User: The target is a class I/II-fold pyridoxal phosphate-dependent aminotransferase from Aureimonas fodinaquatilis, possibly just one domain of it.

Target sequence: MLENWREQNRQEINRRASAMQSCIAPVPGWKLNSIGAYFAFVRHPYSGRTSADVAQQLAEQLGLITLPGSYFGENLDDFLRLAFANVEVSPIQEACTRLKSLT

Starting minibinder, 88 residues: MSDEEMALRLIKATKKKVAKYKAKVKADPGSKKNQKMLKNAKELLKILQAGLRSLRRTGLYPVLLAANPSALPDAQIDDVMADIAAHQ

Predicted starting complex, target first:
Amino acid sequence: MLENWREQNRQEINRRASAMQSCIAPVPGWKLNSIGAYFAFVRHPYSGRTSADVAQQLAEQLGLITLPGSYFGENLDDFLRLAFANVEVSPIQEACTRLKSLT
Amino acid sequence: MSDEEMALRLIKATKKKVAKYKAKVKADPGSKKNQKMLKNAKELLKILQAGLRSLRRTGLYPVLLAANPSALPDAQIDDVMADIAAHQ
Repeated sequence: MLENWREQNRQEINRRASAMQSCIAPVPGWKLNSIGAYFAFVRHPYSGRTSADVAQQLAEQLGLITLPGSYFGENLDDFLRLAFANVEVSPIQEACTRLKSLT
Repeated sequence: MSDEEMALRLIKATKKKVAKYKAKVKADPGSKKNQKMLKNAKELLKILQAGLRSLRRTGLYPVLLAANPSALPDAQIDDVMADIAAHQ
């Protein structure tokens, strides 16, 4: 029972990770840098902009709440961290659709 | 809980973190770590508030890609801040 729940949860998180990877790949200018079970780091295409400014624009214009890469280290302003594991597959796909609308 | 309700809870918790780090910076003005944590908390608050403005302007619900999936609402901010600190 607990082990079945853990396996079902693992399978669902894997589905969400696959959705994240699949939907970000075709977004022009955006590059998936790394993806784990819970988090993806994606490179944004906006040269010279800080990750905090990009994150604020995504929130303001698209309603997408991400973390700036600069929170996770120096020299990470080219990146955002996306925590997708607590997001259903359909909203993950919607996020990528919205992201395409800026490109 | 809706993504909007979660975002509002994160805003409330993030305001508490801003107040906490303002006090820590005041108590130890030379701490670069506390200065960075305050800066990050203020930026996160602006990001969350921008997300709610987006909802009201466009009708698009927030997609919350910032939160740790394992945390309770208040603990999610603590987990985010712990995650940030672990990379410093």

Where is the site?

Advisor: It covers the target's helical face from A52 to L62, the G63 to P68 loop, aromatic Y71 and F72, the R81 to V87 stretch, and a helix bearing P91 and R98. The structures and outcomes here are computed, and none is measured. Each step mutates the template, meaning the best binder so far.

User: What does I84->L do, in the binder's third helix?

Advisor: It ties with the template by the score. Isoleucine rests against target Y71, while leucine keeps no lasting contact, suggesting that this touch contributes little. I84 stays.

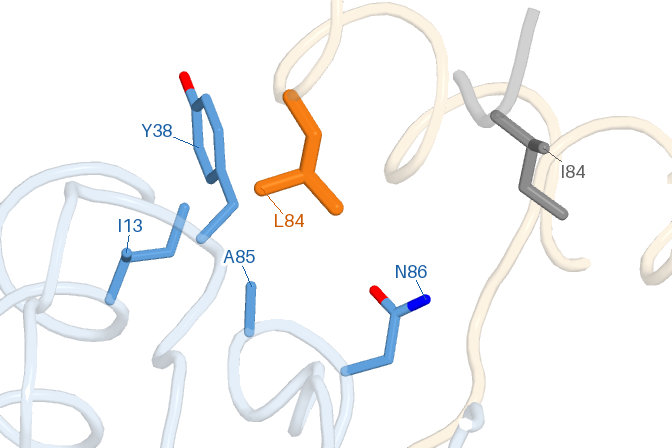
I84->L near target Y38, A85 and N86, with the old side chain gray, the new one orange and target residues blue. In every panel, a dashed line is a polar contact in that particular model; the text goes by what most predictions agree on, which may be fewer bonds.

User: And G51->Q, in the second helix?

Advisor: That is inferior by the score. Glycine only grazes target A59 and I65. Glutamine presses against both and hydrogen-bonds to the target backbone at A55 and T66, but binder K36, E43 and I47 lose contacts. The added bulk may disturb the helix's seating, so G51 stays.

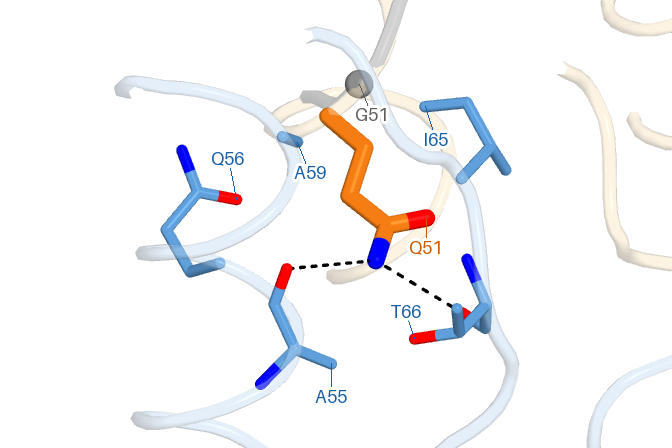
G51->Q with target A55, Q56, A59, I65 and T66.

User: What about S54->A, a turn further along?

Advisor: The score is essentially unchanged. Alanine gives up serine's hydrogen bonds to the target backbone at E60 and G63 but still lies against E60, so those bonds seem dispensable. The template keeps serine.

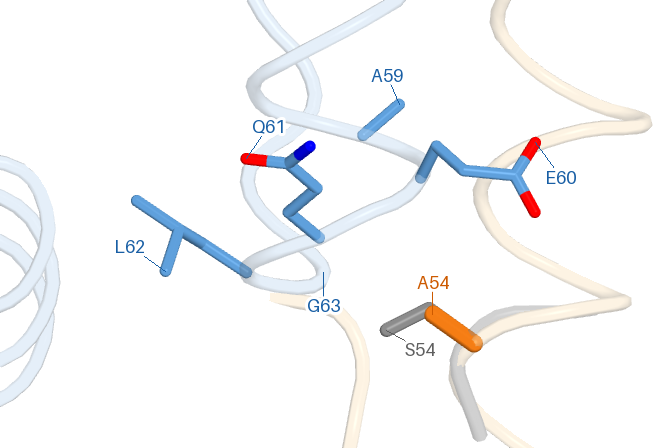
S54->A beside target E60 and G63.

User: How does I47->Q fare in that helix?

Advisor: It is far inferior by the score and is discarded. Isoleucine nestles against target A55, Q56 and P68. Glutamine touches A55 and A59 and bonds to the T66 backbone, but leaves P68, while binder S54 loses its hold on E60. A hydrogen bond probably cannot repay burying a polar amide in this largely nonpolar patch.

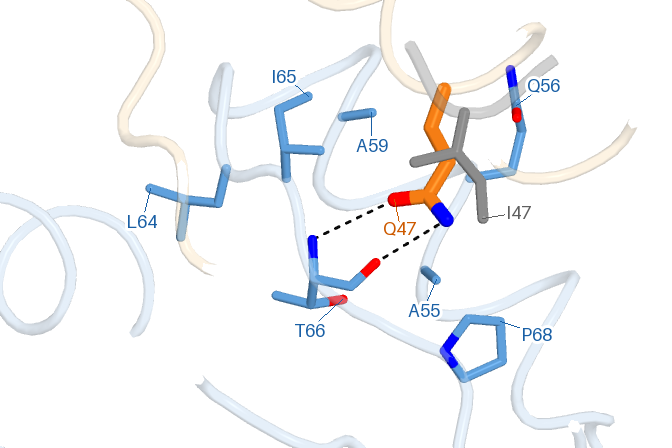
I47->Q among target A55, Q56, A59, T66 and P68.

User: And its neighbor, K46->T?

Advisor: The two are level by the score. Lysine just brushes target Q56, and threonine sits against it more closely to no evident benefit. K46 remains.

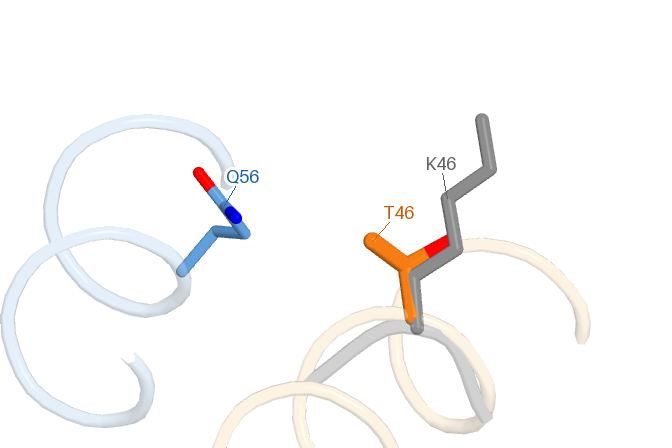
K46->T next to target Q56.

User: What happens with N40->I, earlier in the helix?

Advisor: It is superior by the score and becomes the template. Both residues lie against target Y71, though the backbone hydrogen bond from position 40 disappears. The pose shifts, with binder E43 gaining a hydrogen bond to Y71 and binder K36 losing one to target S70. A nonpolar side chain plausibly suits the aromatic ring better, although the rearrangement may also contribute.

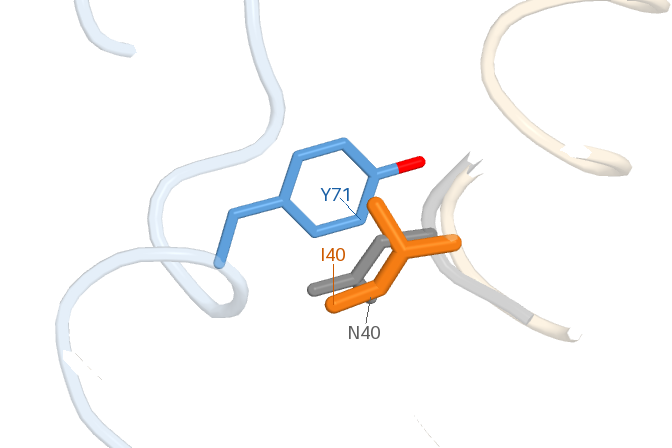
N40->I against target Y71.

User: What about L65->I, in the loop after that helix?

Advisor: By the score, it is a draw. Binder L65 touches target I65 and L67, and its backbone bonds to R81. Isoleucine keeps the nonpolar contacts and adds T66 but lacks that bond. Either side chain appears to fit, and leucine stays.

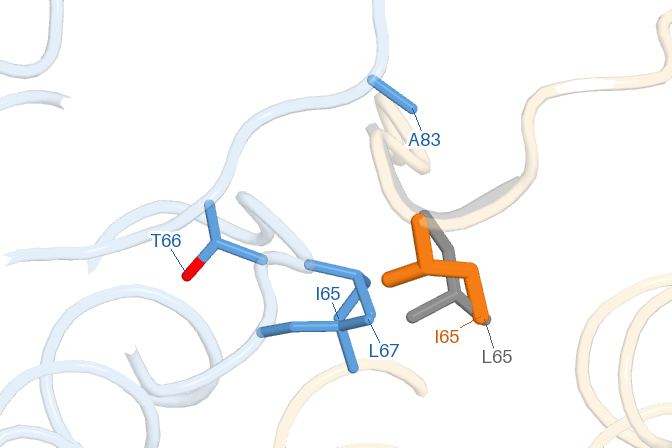
Binder L65->I with target I65, T66, L67 and A83.

User: And D83->Q, in the third helix?

Advisor: It is neither superior nor inferior by the score. Aspartate's salt bridge with target R81 becomes a hydrogen bond, suggesting that a neutral polar partner suffices. D83 is retained.

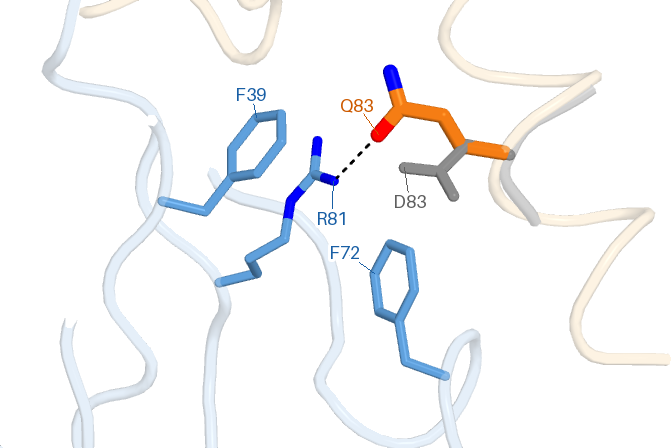
D83->Q near target F39, F72 and R81.

User: How does I84->M compare?

Advisor: It roughly matches the template by the score. I84 now touches target Y71 and F72, and flexible methionine trades F72 for L67. That looks like an even exchange of nonpolar contacts, so I84 stays.

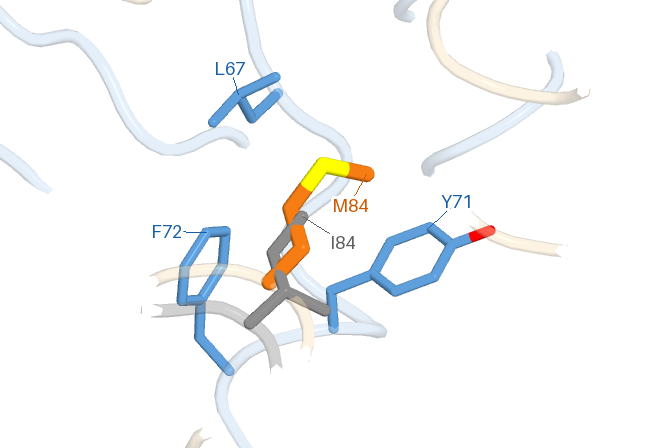
I84->M with target L67, Y71 and F72.

User: What does L65->V do in the loop?

Advisor: The score hardly moves. Like isoleucine, valine meets target I65, T66 and L67 without leucine's backbone bond to R81. A smaller aliphatic side chain seems adequate, but the template is unchanged.

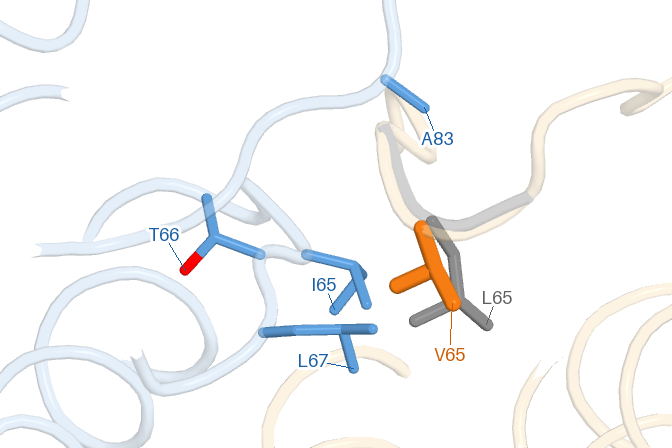
Binder L65->V beside target I65, T66, L67 and A83.

User: And P69->D, further along the loop?

Advisor: This mutation is superior by the score and joins I40 in the template. Proline leans on target N86, whereas aspartate hydrogen-bonds to it through the backbone. Binder Y61 also moves from target I65 to P91 and R98. Removing proline frees a backbone NH and relaxes the chain, which may matter more than the new charge.

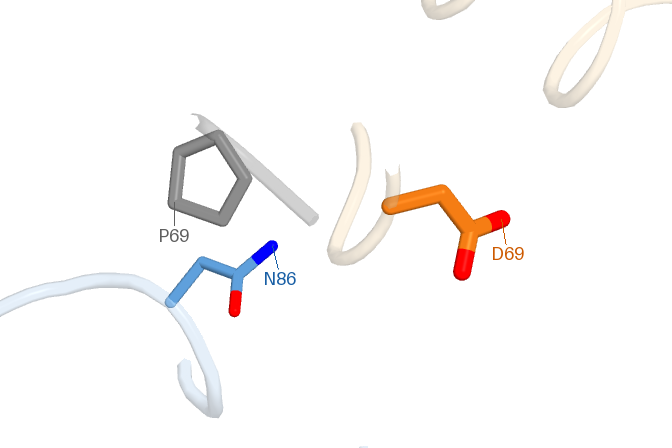
P69->D beside target N86.

User: What about K46->V, back in the second helix?

Advisor: It comes out even by the score and is not kept. Valine, like threonine, makes closer contact with target Q56 than lysine does. This position appears peripheral.

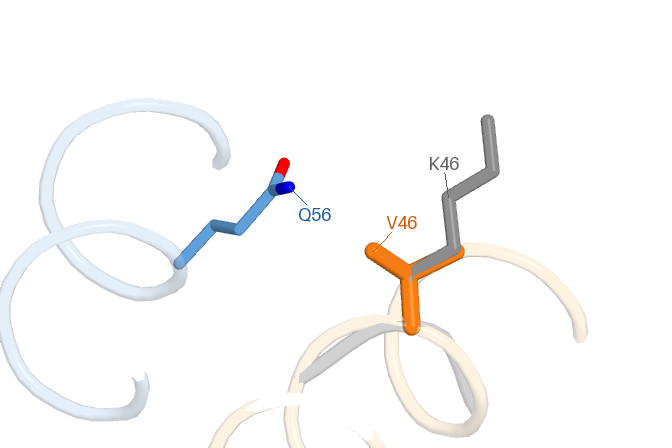
K46->V next to target Q56.

User: How does V63->S fare in the loop?

Advisor: The score marks it as inferior. Valine fits against target L64, P91 and A95 while its backbone pairs with target G63 and I65. Serine loses all of this and merely touches I65. The nonpolar side chain probably anchors the backbone pairing, so V63 stays.

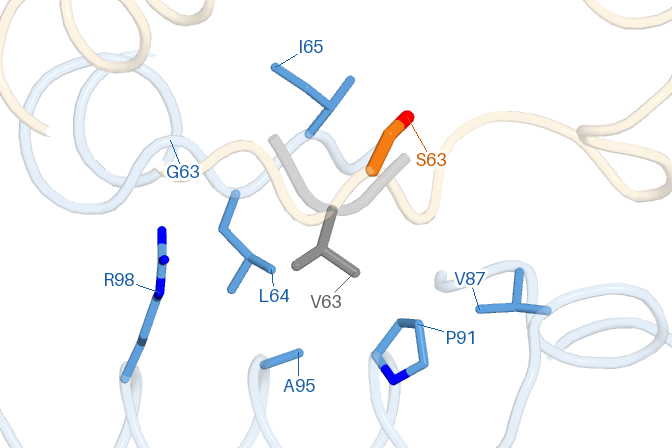
V63->S among target G63, L64, I65, P91 and A95.

User: And I84->Y, in the third helix?

Advisor: Tyrosine is inferior by the score and is dropped. The contacts with target Y71 and F72 vanish without replacement, the pose shifts, and binder N68 loses touch with target Y38 and A83. Leucine also loses contact in the first step yet ties, so the bulky ring disturbing the pose is the likelier cause.

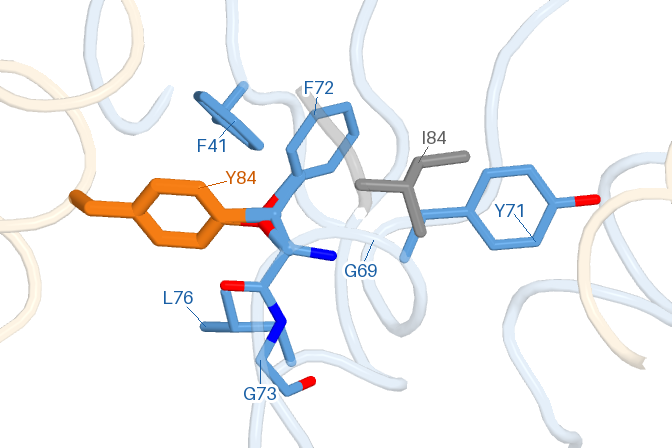
I84->Y near target F41, Y71, F72 and L76.

User: What does N68->M do in the loop?

Advisor: It proves far inferior by the score. In the template, asparagine hydrogen-bonds to the target backbone at Y38, F84, A85 and N86 and lies against A83 and A85. Methionine makes no persistent contact. Its side chain cannot supply the amide's donor and acceptor, which likely explains the drop. N68 stays.

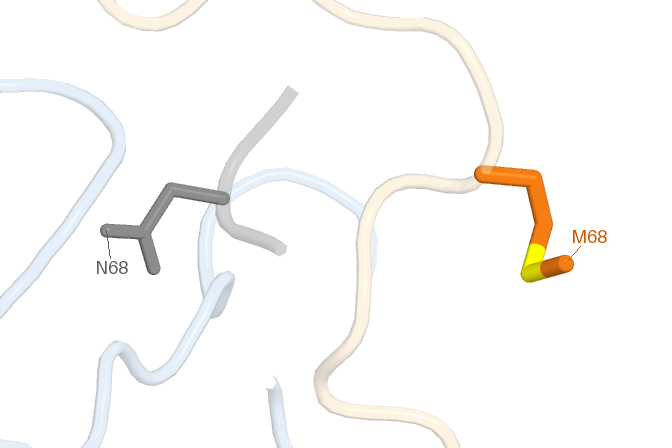
N68->M, with no target residue close enough to be drawn.

User: And L65->P?

Advisor: By the score it is inferior, and leucine stays. In this template, binder L65 pairs its backbone with target I65 and A83 and touches T66, L82 and F84. Proline only rests against target I65 and L67, and binder V63 loses its bond to G63. Since isoleucine and valine are tolerated in an earlier template, proline's rigid ring and missing NH are the probable trouble.

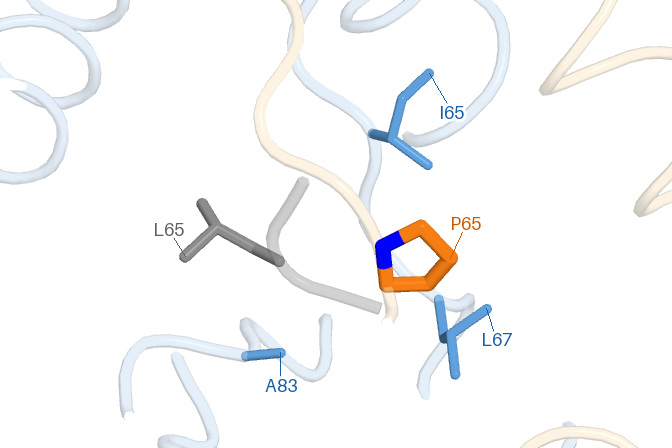
Binder L65->P with target I65, L67 and A83.

User: Which design is best overall?

Advisor: The one carrying N40->I and P69->D, which is far superior to the start by the score and has a confidently predicted interface.

Final sequence: MSDEEMALRLIKATKKKVAKYKAKVKADPGSKKNQKMLKIAKELLKILQAGLRSLRRTGLYPVLLAANDSALPDAQIDDVMADIAAHQ

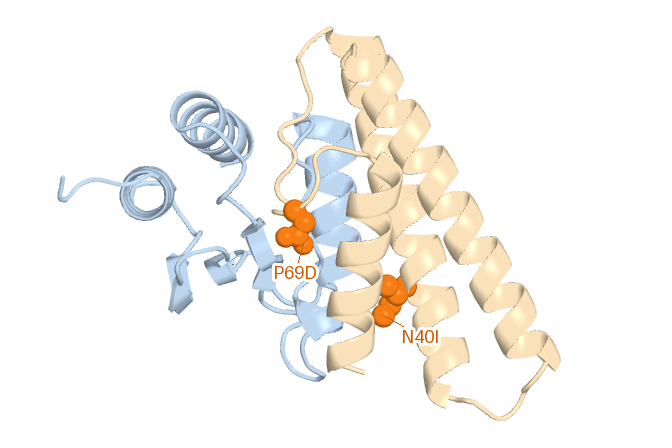
The whole final complex, with the target pale blue, the binder pale orange and the changed side chains at 40 and 69 as orange spheres.

User: What does this target want from a binder?

Advisor: The predictions favor nonpolar side chains at three binder positions: I40 against target Y71, I47 against target A55 and P68, and V63 against target L64, P91 and A95. They also favor a loop that bonds to the target's backbone, with an aliphatic residue at binder 65, asparagine at 68 and aspartate over proline at 69.

Binder positions 46, 54 and 83 tolerate the changes tried, and 84 accepts leucine or methionine. The predictions argue against polar replacements at 47 and 63, bulk such as glutamine at 51 or tyrosine at 84, proline at 65, and giving up the amide at 68.